Q: A phenylalanine sits in a loop of the target, with a lysine and an arginine close by. That loop belongs to a cyclic nucleotide-binding domain-containing protein from Myxococcota, and the binder is a nanobody, numbered sequentially rather than by an antibody scheme.

The target sequence is: METESLARSLAEQPLVAGMLDAHVEFLSGCAQNVRLSAGKFLFREGQRADNLYLIRSGKIALESHDGGRGTLVVETVGAGDALGWSTLFPPYRWGLDARVVEPALVFAIDGTCLRSKLDADHSFGYAFTRRLLNEVHSRLQRARLQTLDVYRAAP

The starting nanobody is: EVQLVESGGGLVQPGGSLRLSCAASDYTYNITSIGWYRQAPGKGREFVAAIFGSRNTSYADSVKGRFTISRDNSKNTVYLQMNSLRAEDTAVYYCAAKGIGADDDDYWGQGTQVTVSS

How do they fit together?

A: All structures and binding effects here are model predictions, so experiments could tell a different story. In CDR3, the binder's A102 lies against the target's F41 and F43, while D103 and D104 form salt bridges with target R44 and K40. Binder I100, also in CDR3, and Y29 and T32 in CDR1 meet the target strand running from A31 to L36. CDR2 reaches that strand's beginning and the neighboring helices. Each round is compared with the template, the best design so far.

Q: What does N30D do in the binder's CDR1?

A: Predicted affinity decreases sharply. N30 only grazes target R35, and the variant cannot be placed reliably on the target. An acid near an arginine might seem favorable, so the contacts leave this loss unexplained.

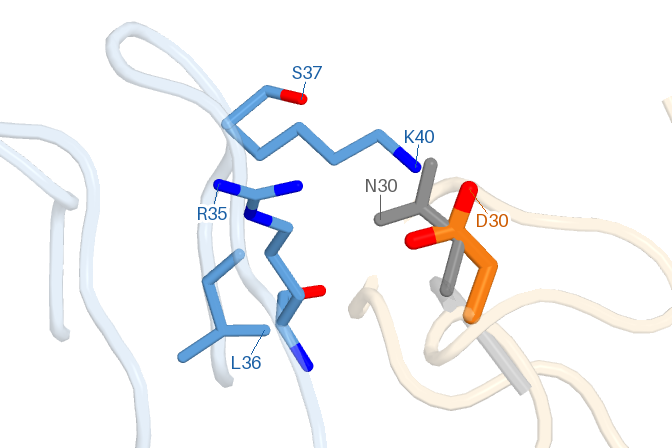
N30D is shown near target R35 and K40, with the old side chain gray, the new one orange and target residues blue. Each close-up shows one of several predicted models, with close polar atoms joined by dashes; some don't hold up in repeat predictions, and the text doesn't count them.

Q: And D104E, in CDR3?

A: It is predicted to bind far more weakly. D104 pairs with target K40, whereas the glutamate variant has no dependable binding arrangement. The extra methylene may misplace the acid; keeping the charge is evidently not enough.

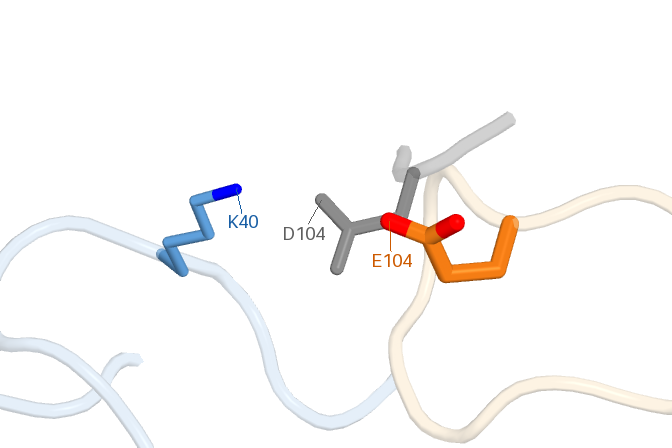
D104E is shown beside target K40.

Q: How does S58Y fare in CDR2?

A: It scores far below the template. S58 has no lasting contact with the target, and the variant's position is uncertain. A large ring could crowd the interface's edge, though no contact establishes that.

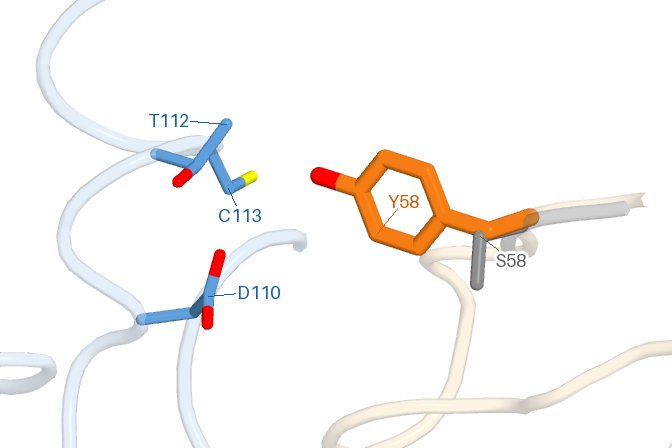
S58Y, overlaid on the template's pose, is shown near target D110, T112 and C113.

Q: What about G53P, also in CDR2?

A: There is a large decrease in predicted affinity. G53 brushes target A31 and Q32, and no trustworthy complex emerges with proline. The loop may need glycine's small size or backbone freedom beside this strand.

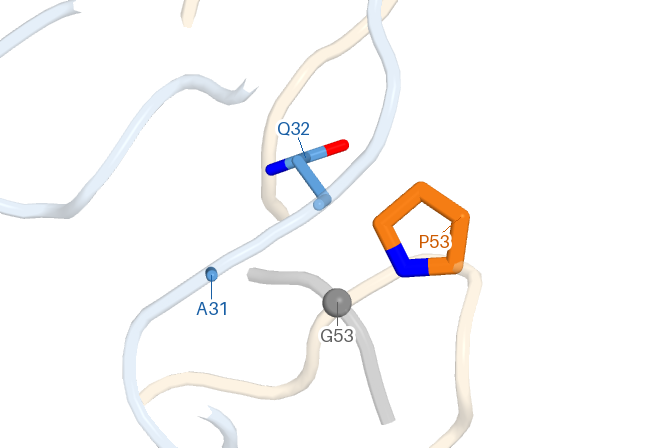
G53P is shown with target A31 and Q32.

Q: What happens with Y29R/I100T?

A: This pair is predicted to bind much more weakly, with no reliable placement. Binder Y29 rests against target R35, so arginine would bring like charges together. Binder I100 nestles among target V34, L36 and L42, a greasy patch that probably suits threonine less well. Either replacement could be responsible.

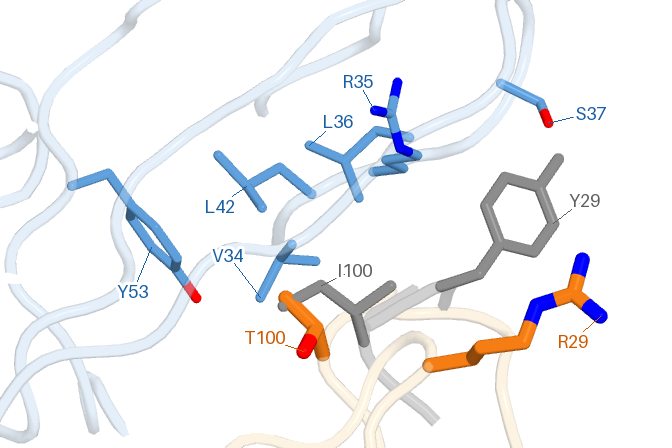
Y29R/I100T is shown with target V34, R35, L36 and L42.

Q: And R55M/N56V, in CDR2?

A: Predicted affinity is essentially unchanged, so the template stays. R55's salt bridge to target E25 and hydrogen bond to S28 give way to a glancing contact between methionine and target G29. N56 hydrogen-bonds to target D110 and touches C113; valine simply rests against both. Elsewhere, binder Y29 gains target V34 and binder F52 loses target C30. These polar bonds appear dispensable, at least when nonpolar contacts compensate.

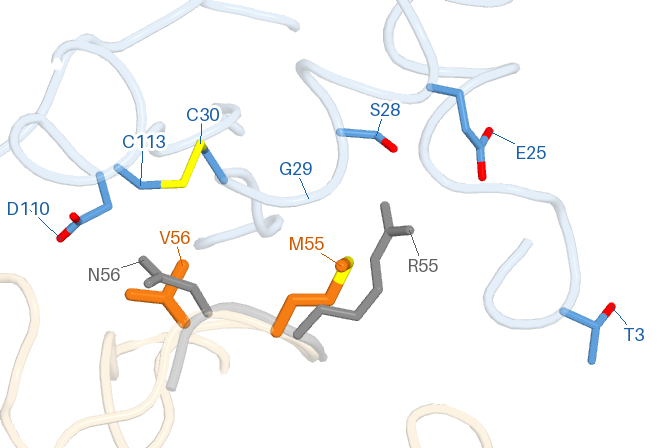
R55M/N56V is shown with target E25, S28, G29, D110 and C113.

Q: What comes of Y27T/I100V?

A: The variant falls far below the template in score and lacks a convincing docked position. Y27, in CDR1, makes no persistent target contact but might support its own loop. Valine offers one carbon less than I100 to target V34, L36 and L42. Poorer filling of that patch would also fit the threonine result, but neither round isolates position 100.

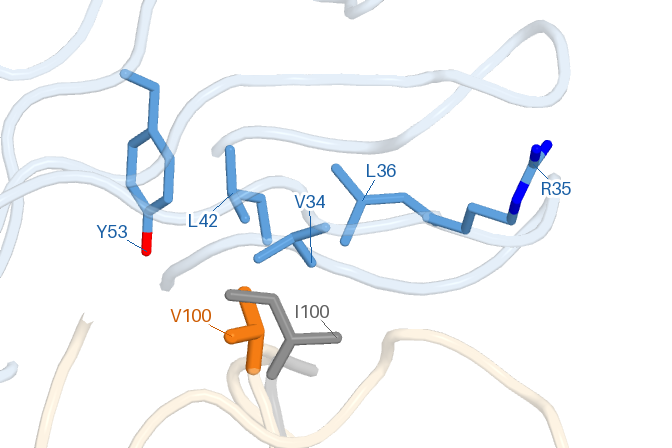
I100V is shown with target V34, L36 and L42.

Q: How about S33M/F52P?

A: Predicted affinity decreases steeply, and the complex becomes uncertain. S33, in CDR1, only skims target Q32, while F52 spreads over target C30, A31, Q32, A108 and D110. Proline would surrender much of that coverage and constrain CDR2, and methionine may be too bulky. Their effects cannot be separated.

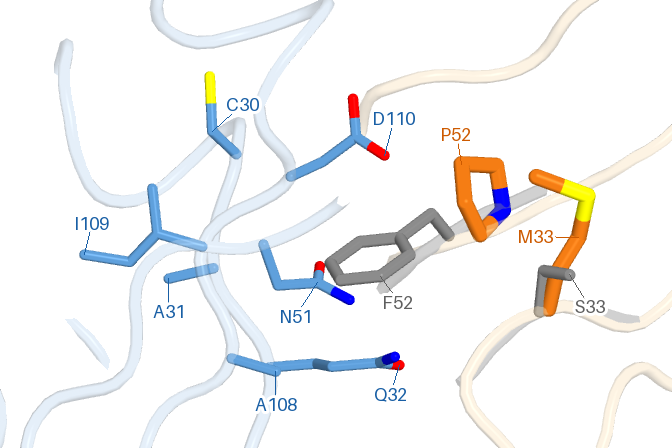
S33M/F52P is shown with target C30, A31, Q32, A108 and D110.

Q: What does S54N/R55G do to CDR2?

A: The design is predicted to bind far more weakly, and its placement is unresolved. S54 lightly contacts target E2 and T3, and glycine removes R55's bonds to target E25 and S28. Those bonds also vanish harmlessly in R55M/N56V, so a loosened loop or an ill-fitting asparagine seems a likelier cause.

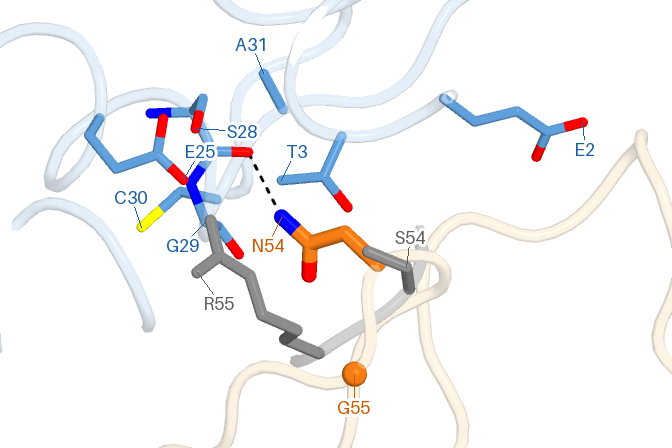
S54N/R55G is shown with target E2, T3, E25 and S28.

Q: And A102K, in CDR3?

A: Its score is far below the template's. A102 makes a backbone hydrogen bond with target F41 and tucks against F41 and F43. With lysine, no credible arrangement appears. A long, positive side chain probably fits badly in this close approach near target R44.

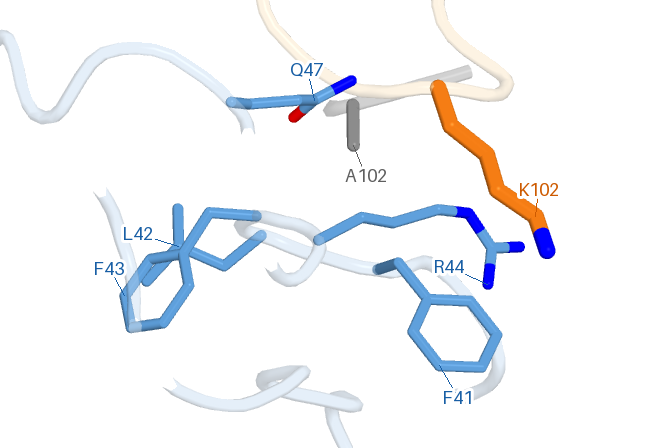
A102K, overlaid on the template's pose, is shown with target F41, F43 and R44.

Q: What about A102Y/D104S?

A: Predicted affinity decreases greatly, with no dependable model of the complex. Tyrosine puts a ring where alanine sits snugly against target F41 and F43, and serine gives up the salt bridge to target K40. Crowding at binder position 102 would agree with the lysine result, although D104S may contribute.

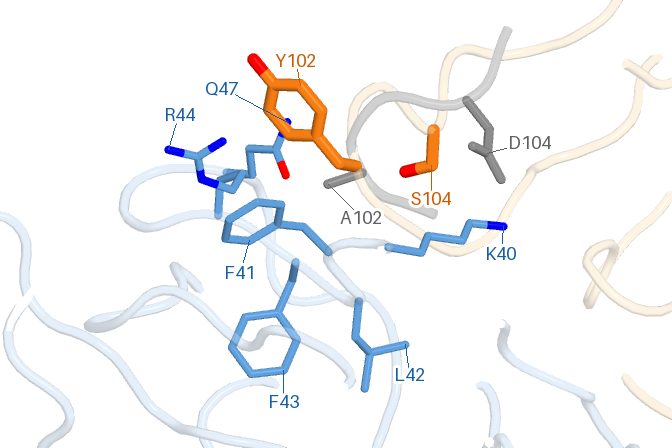
A102Y/D104S is shown with target K40, F41, F43 and R44.

Q: How does G53A/D103F do?

A: It is predicted to bind much more weakly and cannot be docked with confidence. Alanine adds a methyl where G53 passes target A31 and Q32, and phenylalanine cannot keep D103's salt bridge with target R44. The loss fits a need for glycine, for the acid, or for both.

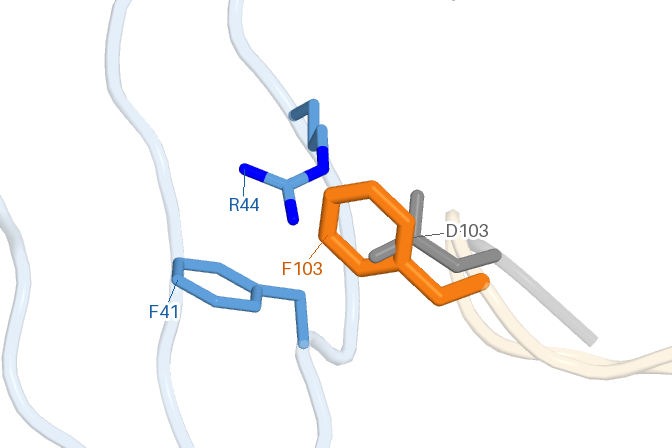
D103F, overlaid on the template's pose, is shown with target F41 and R44.

Q: What is the effect of T28Y/D104W?

A: It scores about level with the template, which is retained. T28, in CDR1, grazes target N33, while tyrosine finds no steady partner. Tryptophan trades D104's salt bridge for contact with target L36, S37 and K40.

CDR3 also adjusts. A102 gains a backbone hydrogen bond with target L42, and D103 gains one with target F41 while leaning on K40. Meanwhile, I100 loses side-chain contact with target L42, as A102 does with F41. The new contacts may offset the lost charge pair, something the glutamate and serine variants show no sign of doing.

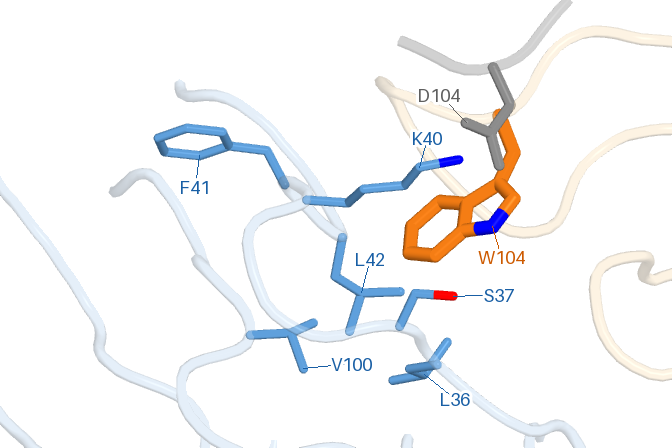
D104W is shown with target L36, S37 and K40.

Q: And G101S, in CDR3?

A: A large decrease in predicted affinity follows. G101 just brushes target F41 and L42, and the serine variant has no reliable position. Glycine may permit the turn that sets binder I100 and A102 against the target.

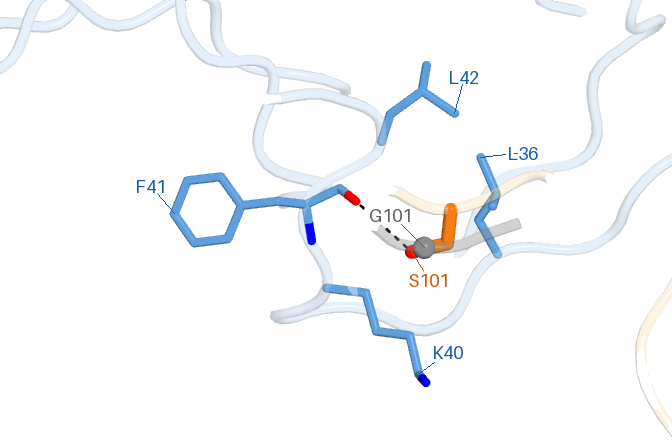
G101S is shown with target F41 and L42.

Q: What does T32L do in CDR1?

A: Predicted affinity increases, and this variant becomes the template. Threonine and leucine both hydrogen-bond to target Q32 through their backbone, so the contacts do not explain the gain. Leucine may sit more comfortably beside nearby nonpolar residues such as target V34 and A108.

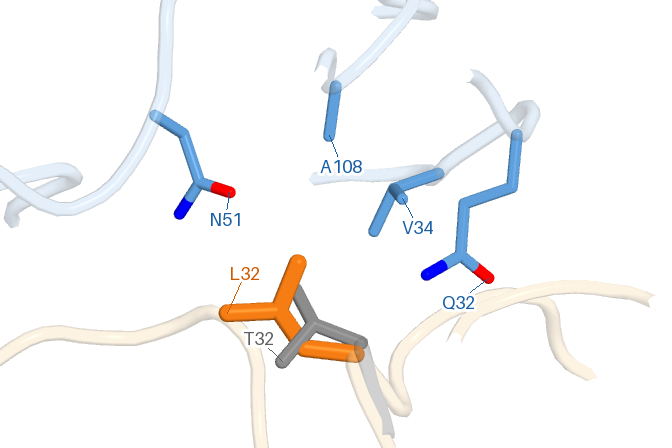
T32L is shown with target Q32, V34, N51 and A108.

Q: With T32L in place, what about F52L/N56G in CDR2?

A: The variant is predicted to bind more tightly and becomes the template. F52 covers target C30, A31, Q32, A108 and D110, whereas leucine lies against D110, T112 and C113. Glycine gives up N56's contacts with target D110 and C113 but forms a backbone hydrogen bond with target G29.

In CDR1, Y29 gains target N33 and L105, and I31 gains a backbone hydrogen bond to target Q32, although I100 in CDR3 loses target L42. Smaller side chains may let the binder settle differently, but neither replacement earns the credit alone.

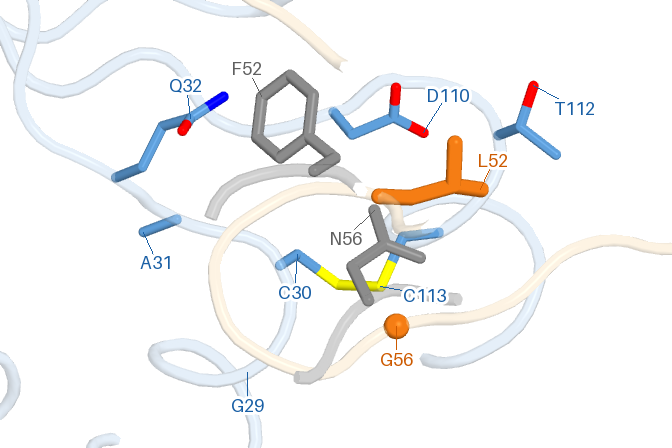
F52L/N56G is shown with target G29, Q32, D110, T112 and C113.

Q: Which design is best overall?

A: The one carrying T32L/F52L/N56G. It scores far above the start, and its predicted interface is moderately confident.

Its sequence is: EVQLVESGGGLVQPGGSLRLSCAASDYTYNILSIGWYRQAPGKGREFVAAILGSRGTSYADSVKGRFTISRDNSKNTVYLQMNSLRAEDTAVYYCAAKGIGADDDDYWGQGTQVTVSS

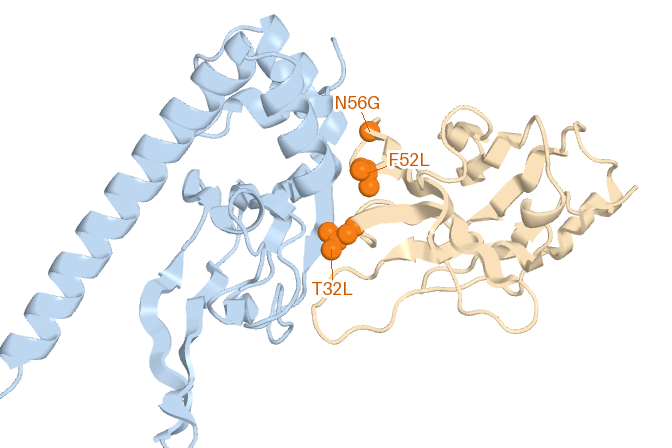
The final complex shows the target in pale blue, the binder in pale orange and the replaced side chains as orange spheres.

Q: What does this target want from a binder?

A: The predictions favor close backbone contact supported by well-sized nonpolar side chains. Along the target's strand, binder I31 and L32 hydrogen-bond to Q32 through their backbones, with leucine preferred over threonine at 32. Binder Y29 covers target N33, V34, R35 and L105, and binder I100 meets target V34 and L36.

In CDR2, the favored combination is leucine at 52, against target D110, T112 and C113, with glycine at 56. Binder S54, R55 and G56 hydrogen-bond to the target backbone around G29, though R55's salt bridge to target E25 appears negotiable.

Against the target's F41 loop, the predictions favor a small alanine at binder position 102, with aspartates at 103 and 104 facing target R44 and K40. Tryptophan at 104 is tolerated alongside T28Y.

They argue against replacing binder G53 or G101, adding bulk at 58 or 102, placing aspartate at 30, or lengthening D104 to glutamate. Shrinking I100 and putting proline at 52 also look unfavorable, though that evidence comes only from paired replacements.